# Mutating an antibody Fv against citrate lyase acyl carrier protein

An arginine projects from a helix of the target, citrate lyase acyl carrier protein from Bacillota, and offers a positive charge beside a surface of strands and loops. The binder is an antibody Fv with a heavy chain (HC) and a light chain (LC), each numbered sequentially. All structures and binding outcomes here are computed rather than measured.

Target: MEIKKAAVAGTMESSDVYVEIKPASDIAVQIESVVAQQFGEEIERVVRQVLEENGVKGAHVSLNDKGAVECVIRARVETAIRRGEGERDQ

Starting design: VH: QVQLVQSGAEVKKPGASVKVSCKASGYTFTSVDVHWVRQAPGQGLEWMGYIDPDDGVTSYHQNFKDRVTMTRDTSISTAYMELSRLRSDDTAVYYCAREDLRDGLELIMAIWGQGTTVTVSS VL: DIVMSQSPSSLSASVGDRVTITCKSSQSVYNSFFGENFLAWYQQKPGKSPKLLIYWASTRESGVPDRFSGSGSGTDFTLTISSLQPEDFATYYCQQFASGFTFGQGTKLEIK

Folding the sequences together gives this model.
Amino acid sequence: MEIKKAAVAGTMESSDVYVEIKPASDIAVQIESVVAQQFGEEIERVVRQVLEENGVKGAHVSLNDKGAVECVIRARVETAIRRGEGERDQ
Amino acid sequence: QVQLVQSGAEVKKPGASVKVSCKASGYTFTSVDVHWVRQAPGQGLEWMGYIDPDDGVTSYHQNFKDRVTMTRDTSISTAYMELSRLRSDDTAVYYCAREDLRDGLELIMAIWGQGTTVTVSS
Amino acid sequence: DIVMSQSPSSLSASVGDRVTITCKSSQSVYNSFFGENFLAWYQQKPGKSPKLLIYWASTRESGVPDRFSGSGSGTDFTLTISSLQPEDFATYYCQQFASGFTFGQGTKLEIK
């Protein structure tokens, strides 16, 4: 999948994760998390896994995690990818 | 035409629950998030939470987190907000609002339902 | 939560006047990823739902007359109506969407 535009998913509310994605030539992932010291590497691994599973070869992704469980992190990253693909007629 | 059409007015007693519906038409219901915002008589706007209609994942403001449940039925393009343990200060107009569909305009509440008046009286 | 403070709470003005409404946030609403201030302005007439006027602090929504303009950055924002019309009688709300979603208390605009 190709990321064609900047997009967001999620919020800064407690137990949520806020995800920003935009087009790029490479993959870069930046993580802020209330649990970064303990789980930052695992969160990044999950994010990179979702990007790979969706065939994303170029994107800059920024996450601000307020304590989301992994399934919420996956859901928000997937939503951001779909929104970043562009041109879903609405 | 894009529309959000809400269920009719409700009168409830303290301690009861209310479930407000918001039927979407004119767009792909699962493509953007649905927010719920309320307005007490003569007061400002208060955000309650939102639902992603595609996967059903929700996020609630801390003031409502233990009393509100937001759900959806994708087969009829309808979002729901249920508020339990009602108090007299829950008397308000409850709005659903949809995010903008345009590129990069997520989080912007562009289209609003007509509102549902909920009156809680003892 | 980011607290949004509007002023004035109400004002009266005549048709043709220039009106300015201010909005202050308790912390910055600037988003560096998008290069935009995550602030919106809404108009609400009695008995009606809010109508989006301005997003990203200064970008007018489609169909909104050009007499409405937004300005500001960071924590301090203004909505200006350059030549007030009779149909502009309403309550105006600012709203941040940088960290959750919070609205200002509203500014009621009355026409003399």

That arginine, target Arg83, starts in a salt bridge with HC Asp33. CDR-H2 covers target Thr11, Asp16, Val72 and Arg76, while LC Phe33 and Phe34 lie against the strands around target Glu20. Each variant is compared with the baseline, the best design so far.

## Variant 1: LC F33Q

Scoring LC F33Q suggests far poorer binding. In CDR-L1, the phenylalanine rests on target Glu20, Ile21, Lys22 and Ser62; with glutamine, the complex has no reliable arrangement. A flexible amide is probably a poor substitute for a ring lying across the carbon portions of these residues.

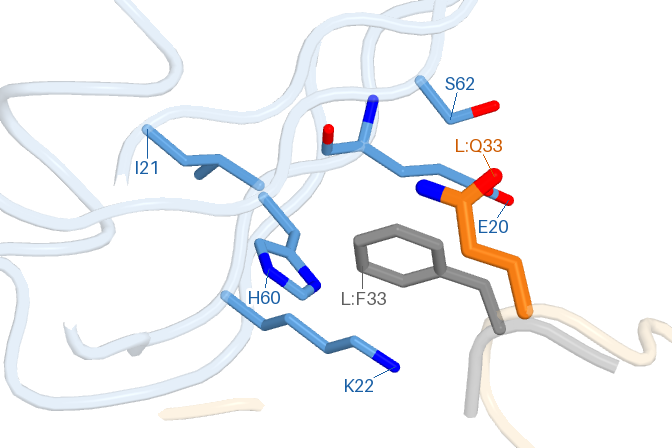
LC F33Q laid onto the earlier pose, with the old side chain gray, the new one orange, and target Glu20, Ile21, Lys22, His60 and Ser62 blue. Dashes in these pictures mark polar contacts in a single prediction; the text goes by what most predictions agree on, which may be fewer bonds.

## Variant 2: HC T28N

With HC T28N, predicted binding comes out about equal to the baseline. The CDR-H1 threonine only grazes target Asp89 and Gln90, whereas asparagine settles against them. These terminal residues may be too mobile to reward contact. Threonine stays.

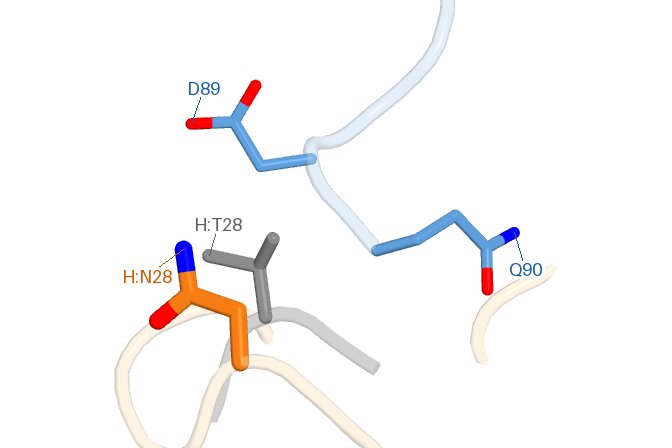
HC T28N beside target Asp89 and Gln90.

## Variant 3: HC V57D, LC N31H and LC A98M

Computationally, the binder carrying HC V57D, LC N31H and LC A98M binds much less favorably. In the baseline, HC Val57 covers target Val72 and Arg76, LC Asn31 hydrogen-bonds to target Glu20, and LC Ala98 brushes target Met12. The variant cannot be placed with confidence, and the three effects cannot be separated here.

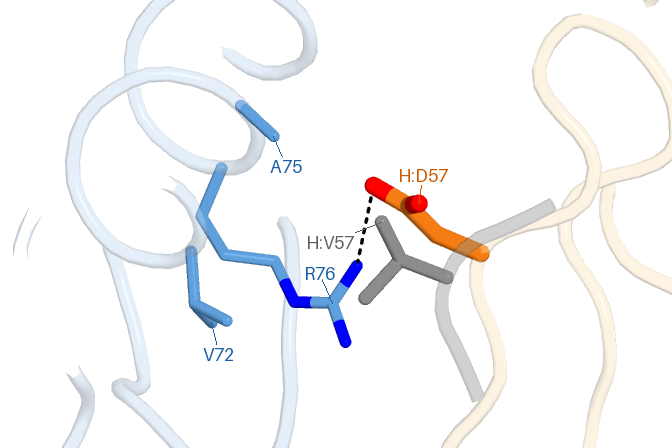
HC V57D near target Val72, Ala75 and Arg76.

## Variant 4: HC Y27I, D33E and Y50F

Following HC Y27I, D33E and Y50F, the binder is expected to bind about as tightly as the baseline, which stands. HC Ile27 gives up a marginal contact with target Gln90, and HC Glu33 keeps the bridge to target Arg83. HC Phe50 lies against target Gly10, Thr11 and Arg76 but lacks the hydroxyl for the Arg76 hydrogen bond. Gains and losses may cancel.

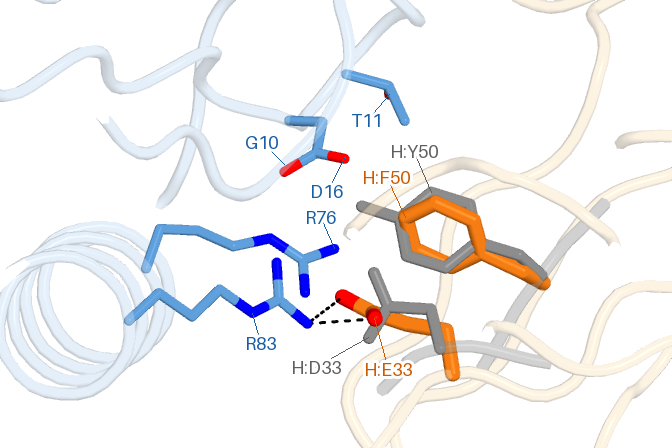
HC Y50F and D33E with target Gly10, Thr11, Asp16, Arg76 and Arg83.

## Variant 5: HC D33E

In the presence of HC D33E alone, modelled binding appears enhanced. Both CDR-H1 acids pair with target Arg83, but glutamate's extra methylene may allow a more comfortable fit. Nearby, HC Tyr50 trades its target Arg76 contacts for a hydrogen bond to the Gly10 backbone, and HC Ser59 moves against target Thr11. HC Asp103 loses its bridge to target Lys5.

The mutation enters the baseline. Its two companions in variant 4 apparently masked the benefit.

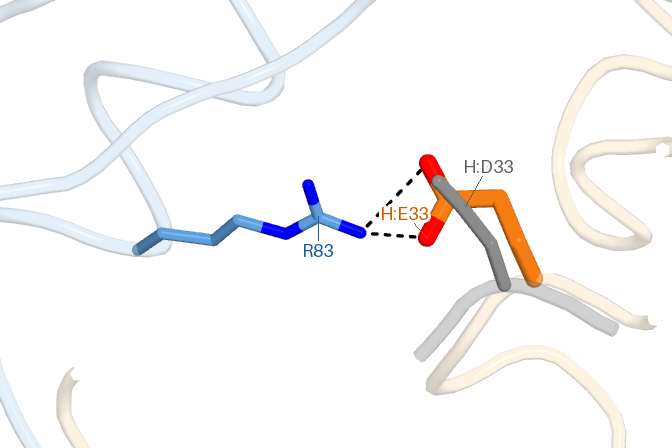
HC D33E facing target Arg83.

## Variant 6: HC S59R

When introduced into this binder, HC S59R is predicted to impair binding severely. The small CDR-H2 serine hydrogen-bonds to target Thr11 and Asp16. Arginine could complement that aspartate in principle, yet no dependable complex emerges. It may be too bulky, or be repelled by target Arg76.

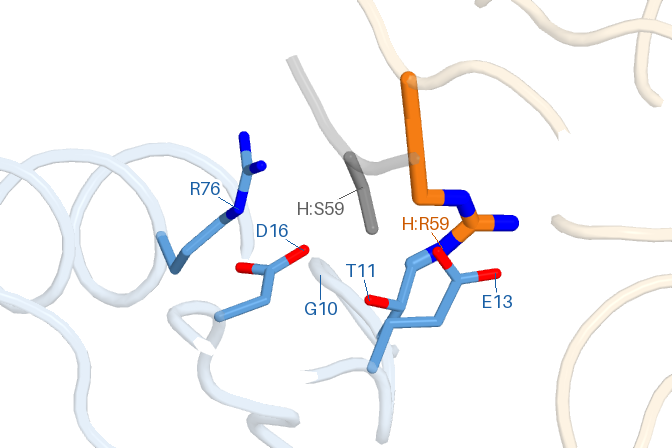
HC S59R among target Gly10, Thr11, Glu13, Asp16 and Arg76.

## Variant 7: HC L101K, HC E106W and LC N37Y

Scoring HC L101K, HC E106W and LC N37Y suggests better binding. In CDR-H3, Trp106 gives up glutamate's salt bridge to target Lys5 but still lies on target Ala7, Val8 and Arg83, where a broad ring may suit the aliphatic groups and flat guanidinium. HC Lys101 reaches target Asp89, whereas leucine only skimmed Arg88 and Gln90. LC position 37 has no lasting contact before or after. All three carry forward, with their individual contributions unresolved.

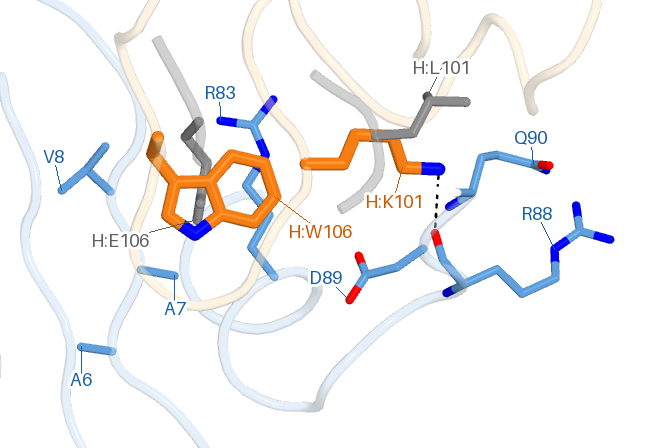
HC E106W and L101K with target Ala7, Val8, Arg83, Arg88, Asp89 and Gln90.

## Variant 8: HC E33D, HC L107V and LC F33Y

With HC E33D, HC L107V and LC F33Y, computed binding comes out far weaker. The mutations shorten the acid paired with target Arg83, trim a leucine resting on target Val8 and Tyr18, and add a hydroxyl to the ring over target Ile21. Undoing HC D33E plausibly contributes, but there is no trustworthy structure to explain the loss.

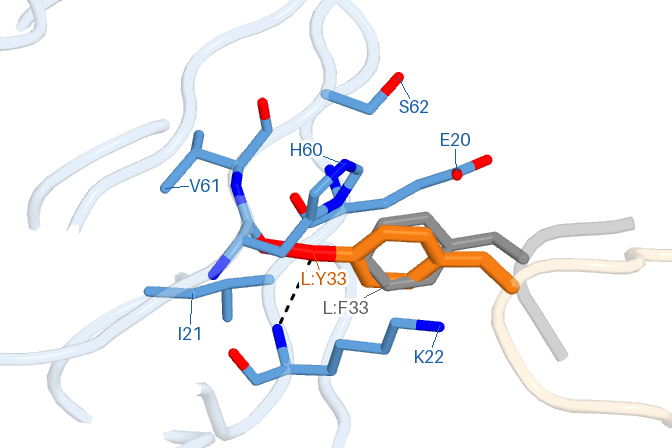
LC F33Y over target Glu20 to Lys22 and His60 to Ser62.

## Variant 9: HC S59Q, HC D103Q and LC F33H

Computationally, the binder carrying HC S59Q, HC D103Q and LC F33H compares very unfavorably with the baseline. It replaces the serine bonded to target Thr11 and Asp16, neutralizes an aspartate that is again paired with target Lys5, and makes the ring over target Ile21 smaller and more polar. Any of these could matter, as the variant's placement is uncertain.

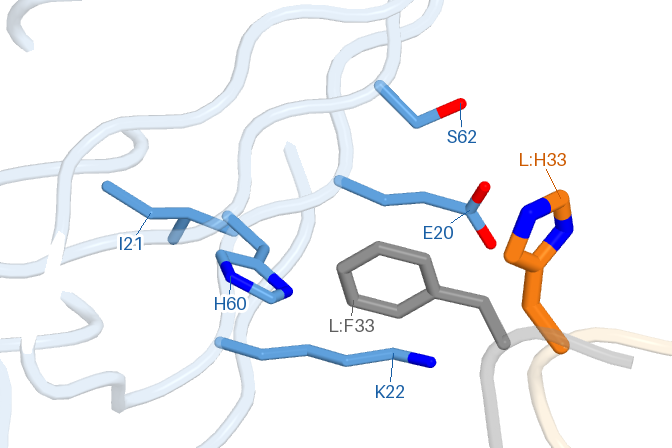
LC F33H beside target Glu20, Ile21, Lys22, His60 and Ser62.

## Variant 10: HC V57D

Following HC V57D alone, the binder is expected to bind much less tightly. Valine leans on target Arg76, and aspartate forms a salt bridge with it. The new pair probably fails to repay the cost of stripping water from a carboxylate beside nonpolar target Val72 and Ala75. This mutation could also account for the loss in variant 3.

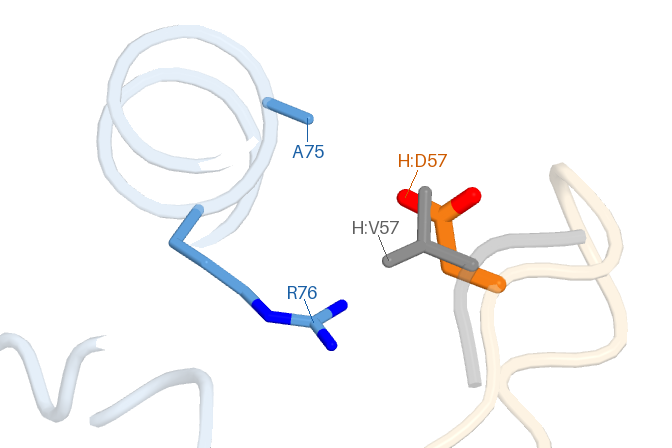
HC V57D next to target Ala75 and Arg76.

## Variant 11: HC V32Q, HC D103R and LC F34L

In the presence of HC V32Q, HC D103R and LC F34L, predicted binding appears sharply diminished. Reversing the charge at HC position 103 removes the bridge to target Lys5, and HC Gln32 loses valine's faint contact with target Arg83. LC Leu34 touches only target Val8, where phenylalanine also reached Ala6, Ala7 and Glu20. The charge reversal is a plausible cause but is not isolated.

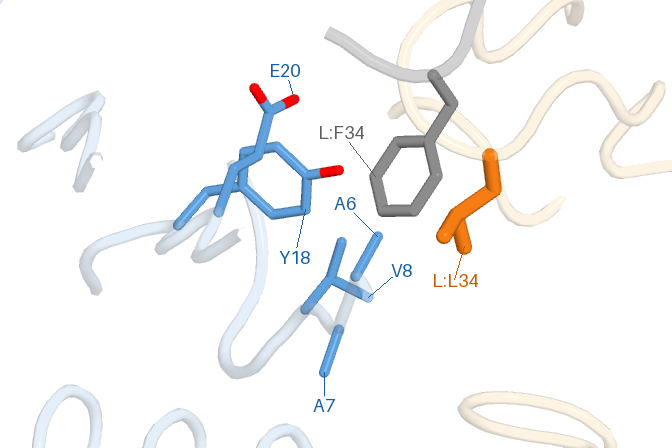
LC F34L with target Ala6, Ala7, Val8, Tyr18 and Glu20.

## Variant 12: HC K101L, LC F33W and LC F34L

Introduced together, HC K101L, LC F33W and LC F34L improve modelled binding. LC Trp33 keeps phenylalanine's contacts, extends to target His60 and Val61, and hydrogen-bonds to target Glu20. LC Leu34 sits on target Ala6 and Ala7, perhaps leaving room for its larger neighbor. Restoring HC Leu101 drops the target Asp89 contact, while framework HC Lys65 gains a hydrogen bond to target Ser14. All three mutations join the baseline.

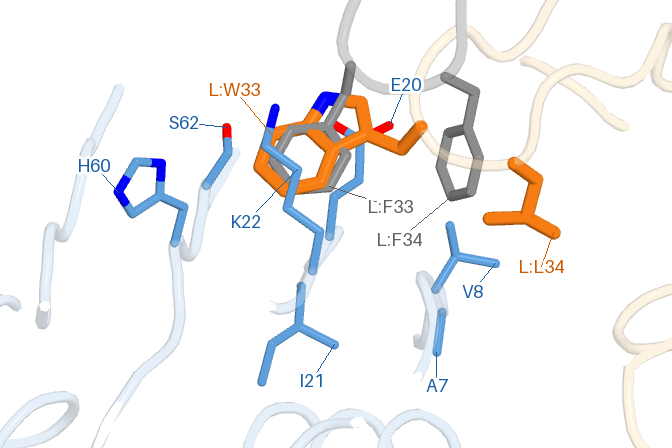
LC F33W and F34L against target Ala7, Val8, Glu20, Ile21, Lys22, His60 and Ser62.

## Variant 13: HC Y50F, HC S59R and LC S99I

Scoring HC Y50F, HC S59R and LC S99I suggests much poorer binding. In the baseline, HC Tyr50 rests on target Thr11 and Arg76, HC Ser59 bonds to target Thr11 and Asp16, and LC Ser99 just reaches target Met12. No convincing complex forms. The result echoes variant 6, making the arginine the leading suspect.

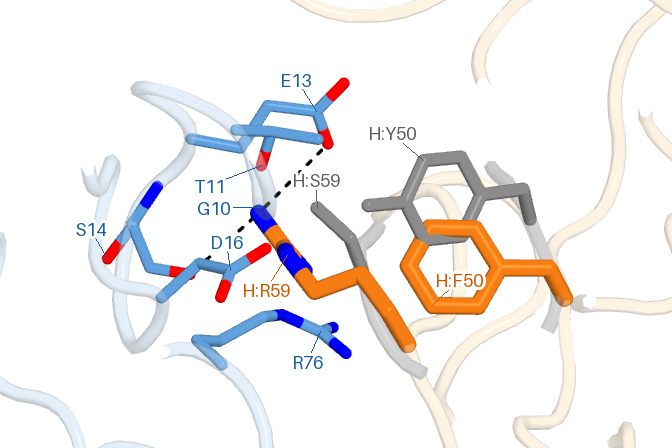
HC S59R and Y50F near target Gly10, Thr11, Glu13, Ser14, Asp16 and Arg76.

## Variant 14: HC D103R, HC W106I and LC W33F

With HC D103R, HC W106I and LC W33F, predicted binding comes out far weaker. Both CDR-H3 positions disengage, losing the aspartate's bridge to target Lys5 and the tryptophan's coverage of target Lys5, Ala7 and Arg83. LC Phe33 stays on the strands without a hydrogen bond to target Glu20. The contacts point mainly to the HC pair.

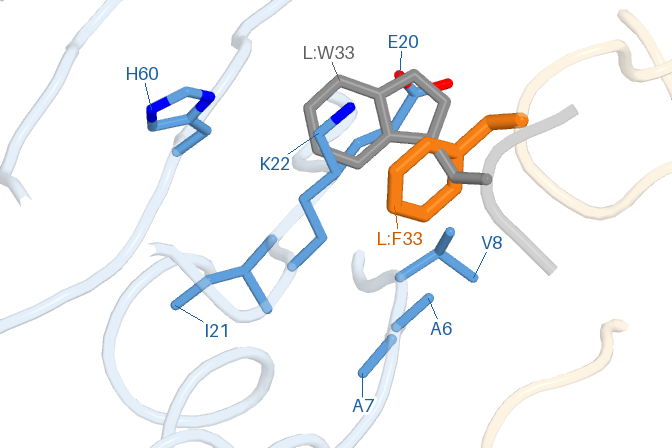
LC W33F with target Ala6 to Val8, Glu20 to Lys22 and His60.

## Variant 15: LC W33F

Computationally, the binder carrying LC W33F alone binds comparably to the baseline. Phenylalanine loses the target Glu20 hydrogen bond and the His60 to Ser62 contacts, but picks up target Ala6 and Val8. Tryptophan stays, although it seems insufficient by itself to explain variant 12. This result also implicates the HC mutations in the loss seen in variant 14.

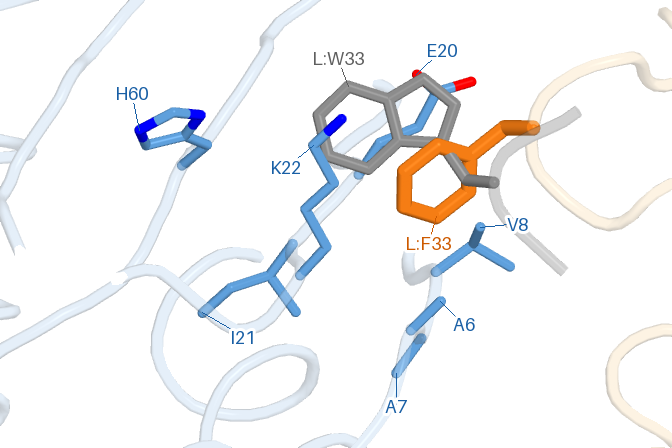
LC W33F as a single mutation, beside target Ala6, Val8, Glu20, Ile21, Lys22 and His60.

## The final design

Variant 12 is the best overall, with predicted binding far better than the start. It carries HC D33E and E106W, plus LC F33W, F34L and N37Y.

Final design: VH: QVQLVQSGAEVKKPGASVKVSCKASGYTFTSVEVHWVRQAPGQGLEWMGYIDPDDGVTSYHQNFKDRVTMTRDTSISTAYMELSRLRSDDTAVYYCAREDLRDGLWLIMAIWGQGTTVTVSS VL: DIVMSQSPSSLSASVGDRVTITCKSSQSVYNSWLGEYFLAWYQQKPGKSPKLLIYWASTRESGVPDRFSGSGSGTDFTLTISSLQPEDFATYYCQQFASGFTFGQGTKLEIK

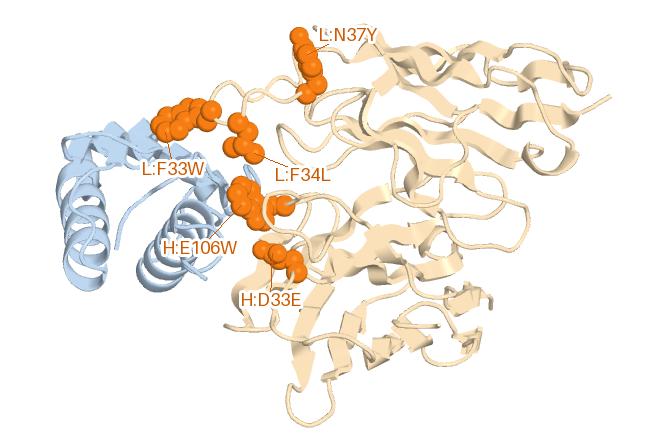
The final complex, with the target pale blue, the binder pale orange and side chains that differ from the start as orange spheres.

## What this target wants

Along the helix, the predictions favor an acid at HC position 33 for target Arg83, with glutamate preferred to aspartate. They also favor nonpolar valine at HC position 57 against target Val72 and Arg76, and small, hydrogen-bonding serine at HC position 59 for target Thr11 and Asp16. HC Tyr50 supplies a ring between these patches.

Across the strands, they favor tryptophan or phenylalanine at LC position 33, with leucine acceptable beside it. HC Asp103 near target Lys5 and HC Trp106 over target Ala7 and Arg83 also look useful, though the evidence comes only from combined mutations.

The predictions argue most directly against glutamine at LC position 33, arginine at HC position 59 and aspartate at HC position 57, even though that aspartate makes a salt bridge. Extra contact with the target's terminal residues shows no benefit on its own.